# Fitting a nanobody to the helices of a DUF309 protein

The surface this nanobody covers is mostly helical, with a short loop alongside, and mixes exposed hydrophobic side chains with charged and polar ones. It belongs to a DUF309 domain-containing protein from a Marinimicrobia bacterium. All structures and binding effects here are computed, and none is measured.

Target sequence: MKSEEFKKNDLYSAGLNSFKNKQFYEAHEFWEELWIDYNLSDSKFIQGLIQLSVAYFHITNSNKKGAISLFKKCYVKLKLFAPCHREINISNILRKIQMSQDLLLRIDDMKEFDWSLVPKLED

Starting nanobody: EVQLVESGGGLVQPGGSLRLSCVGSGRISDIGKMGWYRQAPGQEPEFLARINIRGNINYADSVKGRFTISRDLAKSTVYLQMDYLKPEDTAVYYCNAEGSYESDEAWGQGTQVTVSS

Predicted structure:
Amino acid sequence: MKSEEFKKNDLYSAGLNSFKNKQFYEAHEFWEELWIDYNLSDSKFIQGLIQLSVAYFHITNSNKKGAISLFKKCYVKLKLFAPCHREINISNILRKIQMSQDLLLRIDDMKEFDWSLVPKLED
Amino acid sequence: EVQLVESGGGLVQPGGSLRLSCVGSGRISDIGKMGWYRQAPGQEPEFLARINIRGNINYADSVKGRFTISRDLAKSTVYLQMDYLKPEDTAVYYCNAEGSYESDEAWGQGTQVTVSS
Repeated sequence: MKSEEFKKNDLYSAGLNSFKNKQFYEAHEFWEELWIDYNLSDSKFIQGLIQLSVAYFHITNSNKKGAISLFKKCYVKLKLFAPCHREINISNILRKIQMSQDLLLRIDDMKEFDWSLVPKLED
Repeated sequence: EVQLVESGGGLVQPGGSLRLSCVGSGRISDIGKMGWYRQAPGQEPEFLARINIRGNINYADSVKGRFTISRDLAKSTVYLQMDYLKPEDTAVYYCNAEGSYESDEAWGQGTQVTVSS
């Protein structure tokens, strides 16, 4: 059996890789399994990542209201870990969330969303 | 939204036992974890036990072996069985519920446990 620490790292990394590839549904599934199955000292950080991924997933389903709601929720959670956590630049994520929300308010067709606004979680 | 109501607190002698209950209502389907915390006067809240929707359980080291968390899914209820109680266990005990993304954290109003001769 893999150690508990190895299993946590596998799930976290799988979520990061899925998110990087814009596989937002898969990213949320990996991070949700991590959040559900393990006792994390930074569980609110993982919860924030889940919400961030589901927010972008909502955009792919043309659910503007759902995306805006989850961007607000993840912003509050991720802000607790600014400016840097798990070697990720949290301040940059927060800025990208704001830019993503601003764009959503300006567009009527979700197909016009600028996917370059998705933050890079690995630097 | 989720509402939580704790019960079962009271006064008990050292070495005694109590069983706390936490009844949940509302948007329960969003909940991934339920658990128990306690807070003594002038202290930060302390995590005690958590049970997730898959039935996996975590305990704080301070209570492992003395406290047991369990649930009754049909009654939407989570229990904390507390055995071999000590004066140091005196606190207000809170039930907590968490969702992964849709529902935020919910807390009950607390139930007082007092361990005294």

Numbering runs sequentially along each chain, without an antibody scheme. The nanobody's CDR1 and CDR2 lie against target residues W35 to N39, while CDR3 reaches E32, W35, Q47, I50, Q51, V54 and several lysines. Every substitution is in the nanobody, and each mutant is compared with the reference, the best design so far.

## 1. I57A+S103T

Problem: Neither I57 in CDR2 nor S103 in CDR3 holds a steady target contact. Does changing them matter?

Solution: The pair is predicted to be advantageous and enters the reference. T103 grazes target Q47, A57 makes no steady contact, and binder D104 gains a hydrogen bond to target Q51. CDR3 may settle differently, but neither substitution can be credited alone.

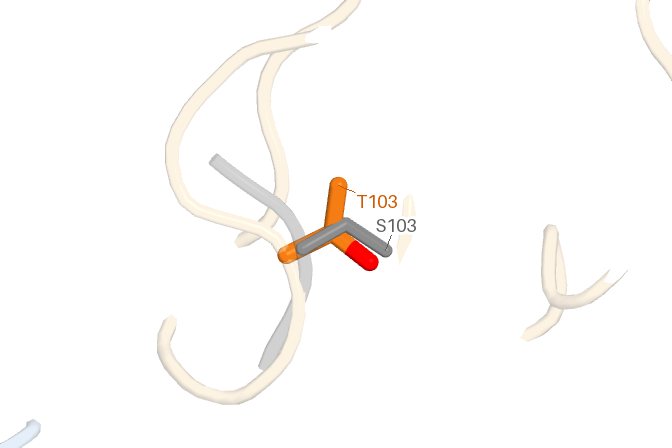
S103T, with no target residue near enough to draw; close-ups show old side chains in gray, new ones in orange and target residues in blue. Dashes in these pictures mark polar contacts in a single prediction; the text counts only contacts that most of the models share.

## 2. G99I

Problem: G99 in CDR3 hydrogen-bonds to target Q47 through its backbone. What does isoleucine do here?

Solution: Predicted affinity decreases sharply, and no reliable binding pose emerges. A side chain that branches right beside the backbone may distort the loop.

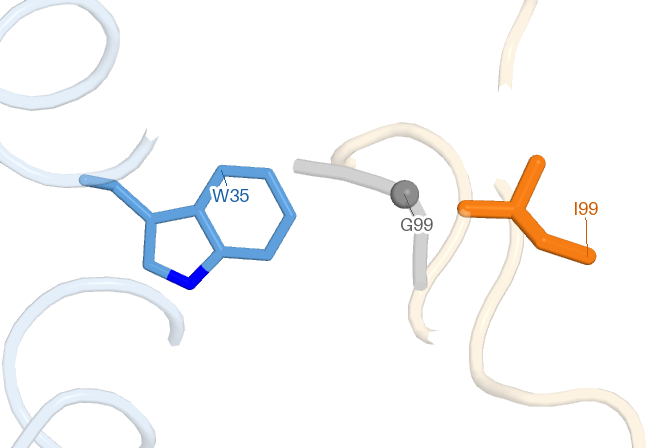
G99I beside target W35.

## 3. G32R+I53K

Problem: G32 in CDR1 brushes target W35, and I53 in CDR2 rests on target I36. How do two positive charges fare?

Solution: This is a poorer predicted binder, although R32 forms a salt bridge with target E32 and contacts W35 and I36. K53 still touches I36. Losing isoleucine's hydrophobic fit may outweigh the gains, though the effects are not separated.

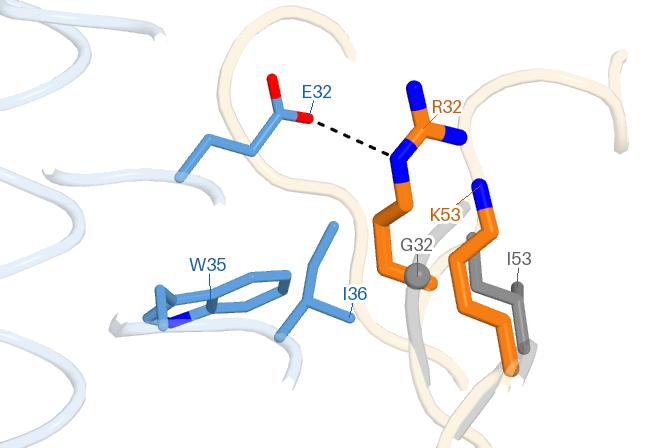
G32R+I53K with target E32, W35 and I36.

## 4. E98D

Problem: E98 in CDR3 lies against target W35. What happens when the acid is one carbon shorter?

Solution: Predicted affinity increases, and D98 is carried forward. It keeps the W35 contact and adds a hydrogen bond to target Q47, probably because the shorter chain places its carboxylate better. Binder D104 trades target Q51 and K77 for a salt bridge with K73.

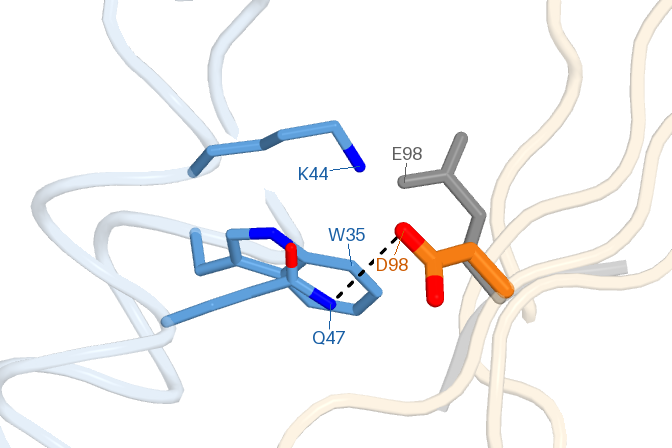
E98D with target W35, K44 and Q47.

## 5. R54W+G99T

Problem: R54 in CDR2 touches target I36 and pairs with D37, while G99's backbone bonds to target Q47. Can tryptophan and threonine serve?

Solution: The pair is predicted to be severely damaging, leaving no dependable pose. Tryptophan cannot form the salt bridge, and threonine branches like isoleucine. Either could be responsible.

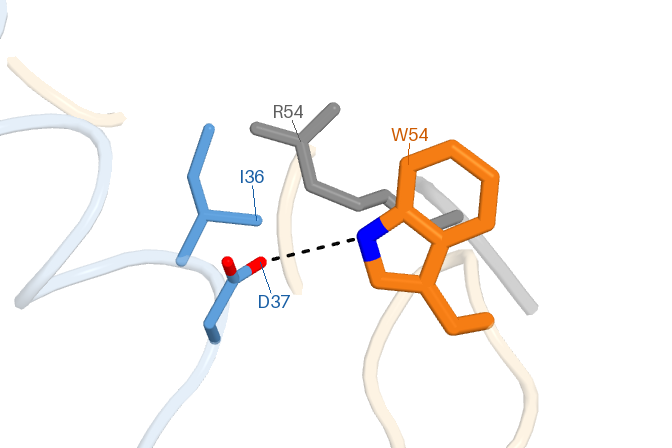
R54W with target I36 and D37.

## 6. S100Y+Y101N

Problem: In CDR3, S100 hydrogen-bonds to target E32 and contacts W35, while Y101 covers target I50, Q51 and V54. Can the ring move one position earlier?

Solution: Predicted affinity is far lower, and the pose is uncertain. Tyrosine may crowd serine's space, and asparagine offers little to the hydrophobic patch.

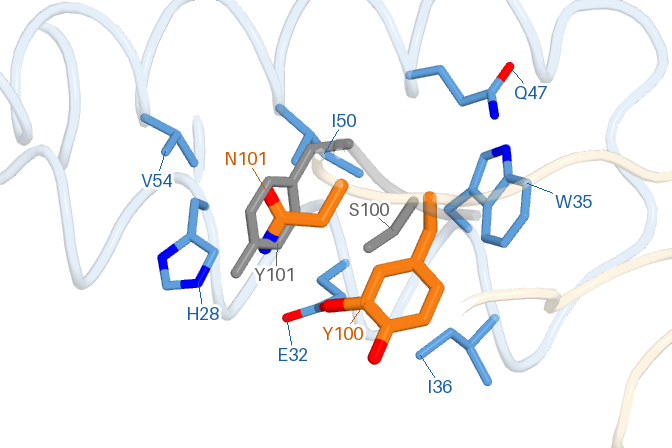
S100Y+Y101N with target H28, E32, W35, I36, Q47, I50 and V54.

## 7. D98G+D104N

Problem: D98 contacts target W35 and Q47, and D104 pairs with target K73. What follows when both charges go?

Solution: The mutant is a much poorer predicted binder, with no convincing placement. Losing the Q47 hydrogen bond, the salt bridge or both could explain it.

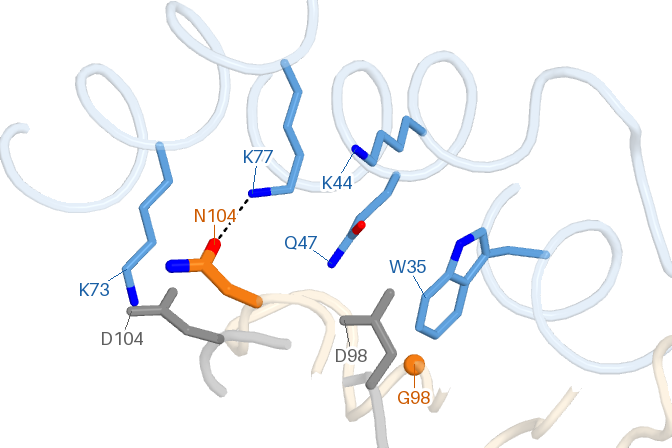
D98G+D104N with target W35, K44, Q47, K73 and K77.

## 8. K33R+Y101I

Problem: K33 in CDR1 bonds to the backbone of target W35 and Y38 and lies on W35 and I36. Y101 covers target I50, Q51 and V54. Do arginine and isoleucine suit these sites?

Solution: Predicted affinity decreases. R33 keeps W35 and bonds to target S43, but loses I36 and Y38. I101 retains the backbone bond to Q51 and touches V54 and L70, giving up I50. Either site may fit less closely.

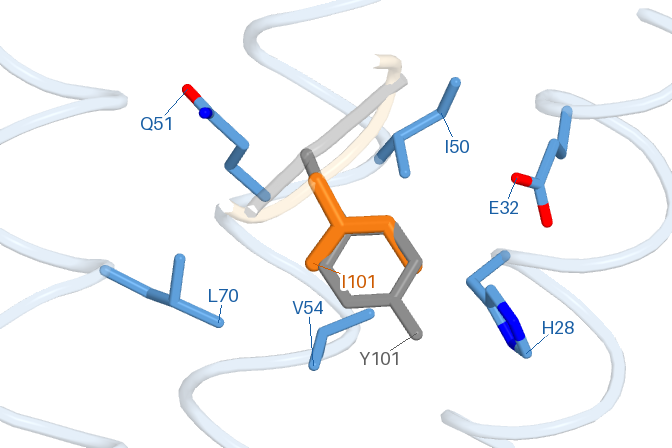
Y101I with target H28, E32, I50, Q51, V54 and L70.

## 9. I53P

Problem: I53 rests on target I36. How does proline compare?

Solution: It is predicted to be damaging. P53 still meets I36, but neighboring binder R54 no longer does, suggesting that the rigid ring shifts CDR2.

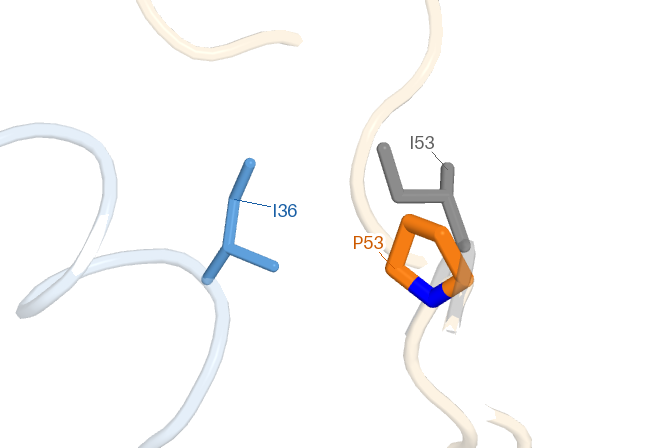
I53P against target I36.

## 10. G99F

Problem: G99 meets target Q47 through its backbone. What does an aromatic side chain do?

Solution: Predicted affinity is higher, and F99 joins the reference. The Q47 bond persists, and binder Y101 gains contact with target H28. Binder E102, however, loses its backbone bond to target K73 and approaches the like-charged E32.

F99 adds no steady contact itself, so the benefit may come from loop shape. Unlike isoleucine and threonine, phenylalanine does not branch beside the backbone.

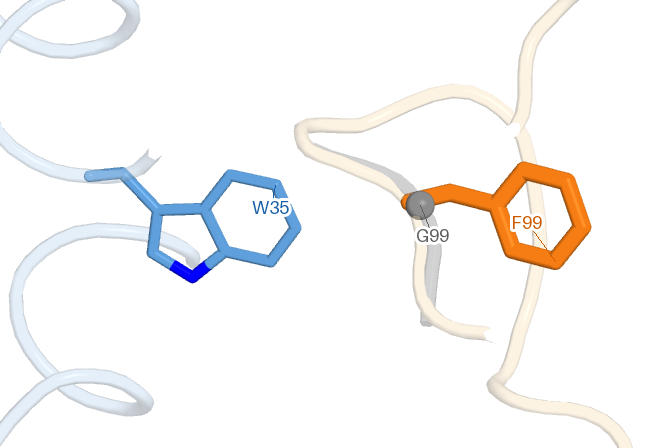
G99F beside target W35.

## 11. I53R

Problem: I53 touches target I36, next to the acidic D37. What does arginine make of this site?

Solution: The result is a poorer predicted binder. R53 keeps the I36 contact, adds a backbone hydrogen bond to it and pairs with D37. Binder N52 shifts its hydrogen bonding from I36 to target D37 and N39. The contacts do not explain the decline, though isoleucine may simply fit I36 better.

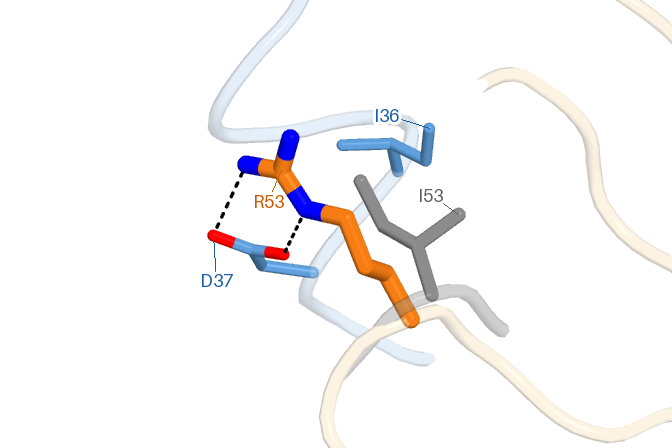
I53R with target I36 and D37, the old binder overlaid on the new pose.

## 12. G32L+D98E

Problem: G32 skims target W35, and D98 contacts W35 and Q47. Is there room for leucine and a return to glutamate?

Solution: Predicted affinity decreases steeply, with no trustworthy pose. Glutamate was the less favored acid earlier, and leucine may add crowding near W35.

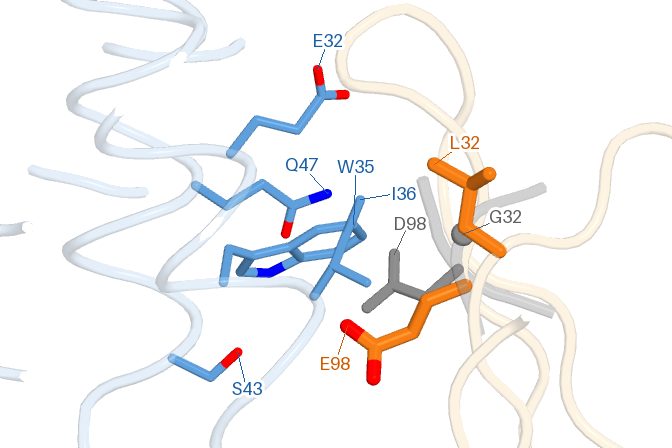
G32L+D98E with target E32, W35, I36, S43 and Q47.

## 13. S100G

Problem: S100 hydrogen-bonds to target E32 and nestles against E32 and W35. Does its side chain matter?

Solution: Removing it is predicted to be highly damaging, and the pose becomes uncertain. Glycine lacks the hydroxyl and may also loosen the loop.

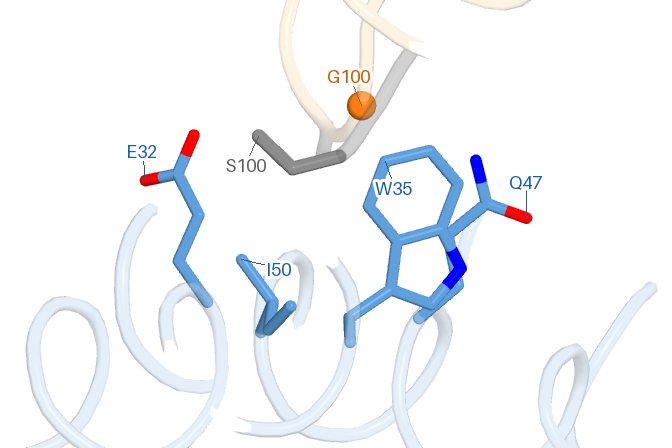
S100G with target E32, W35, Q47 and I50.

## 14. S100V

Problem: Can hydrophobic valine take S100's place between target E32 and W35?

Solution: Predicted affinity is much lower, again without a reliable pose. Valine's side chain cannot bond to E32 and may be too wide.

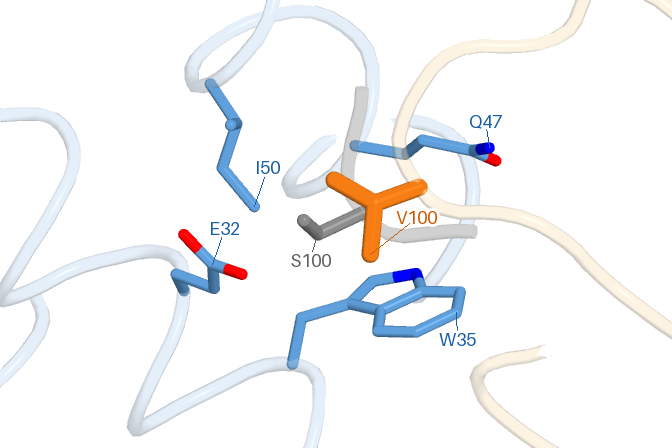
S100V with target E32, W35, Q47 and I50.

## 15. S100T

Problem: Threonine shares the hydroxyl that S100 offers target E32. How does it fare?

Solution: It is a far poorer predicted binder. T100 sits against target E32, W35 and I36, but the hydrogen bond is gone. The extra methyl probably turns the hydroxyl out of position.

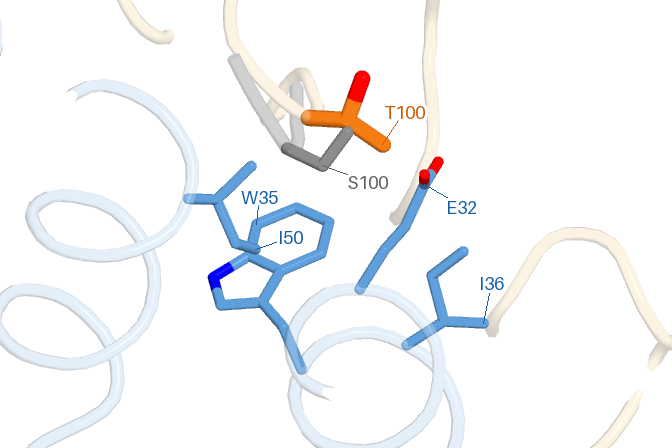
S100T with target E32, W35, I36 and I50.

## 16. K33D

Problem: K33 bonds to the backbone of target W35 and lies along W35 and I36. What does reversing its charge do?

Solution: Predicted affinity decreases greatly, and no clear pose remains. Aspartate cannot donate a hydrogen bond to a backbone carbonyl and is probably too short to pack as lysine does.

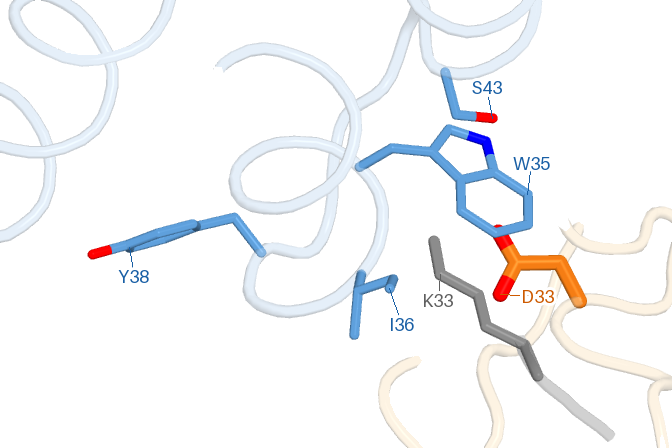
K33D with target W35, I36, Y38 and S43.

## 17. N52P+S100N

Problem: N52 in CDR2 touches target I36 and bonds to its backbone, while S100 bonds to target E32. Can proline and asparagine stand in?

Solution: Together they are predicted to be strongly damaging, with no settled pose. Proline has no hydrogen bond donor, and asparagine may be too large for position 100. Their shares are unknown.

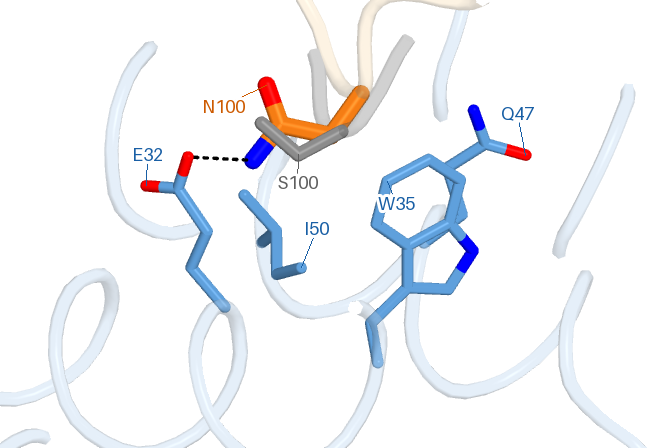
S100N with target E32, W35, Q47 and I50.

## 18. D98N

Problem: D98 touches target W35 and bonds to Q47. What happens with a neutral amide of similar size?

Solution: Predicted affinity is far lower, and the placement is unreliable. Because the shape hardly changes, the charge or the pair of accepting oxygens probably matters.

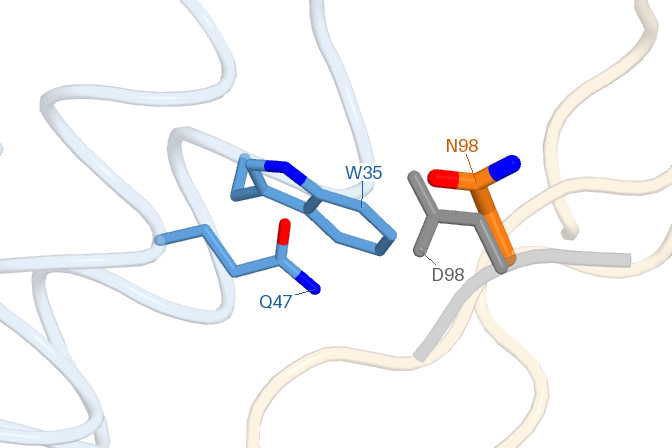
D98N with target W35 and Q47.

## What this target wants

The best design carries I57A+E98D+G99F+S103T. It is a far better predicted binder than the start, with moderate confidence in the modelled interface.

Final nanobody: EVQLVESGGGLVQPGGSLRLSCVGSGRISDIGKMGWYRQAPGQEPEFLARINIRGNANYADSVKGRFTISRDLAKSTVYLQMDYLKPEDTAVYYCNADFSYETDEAWGQGTQVTVSS

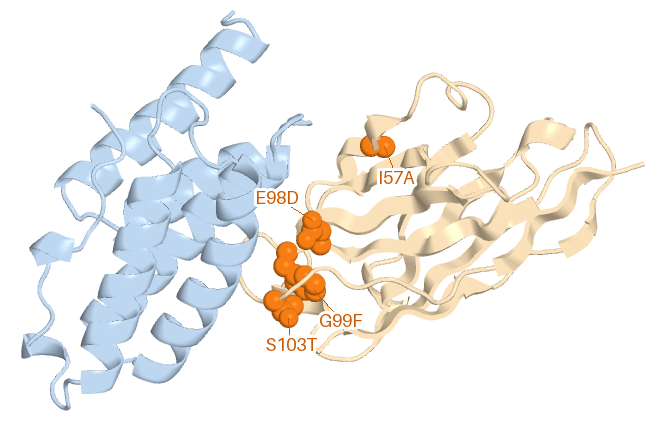
The final complex, with the target in pale blue, the binder in pale orange and side chains that differ from the start as orange spheres.

The predictions favor a precisely shaped CDR3: a short acid at 98 for target W35 and Q47, phenylalanine at 99, and serine at 100 for target E32. Y101 covers target H28, I50, Q51 and V54, and D104 pairs with target K77 in the final model, though neither position is changed alone.

Around target W35 and I36, they favor a long, positive lysine at 33 and hydrophobic isoleucine at 53. Binder N52 and R54 add a hydrogen bond to the I36 backbone and a salt bridge with target D37, with their importance likewise not isolated.

The predictions argue against replacing S100, neutralizing D98, placing an acid at 33 or branching beside the backbone at 99. New salt bridges also deserve caution, since both mutants that gain one while giving up I53 have lower predicted affinity.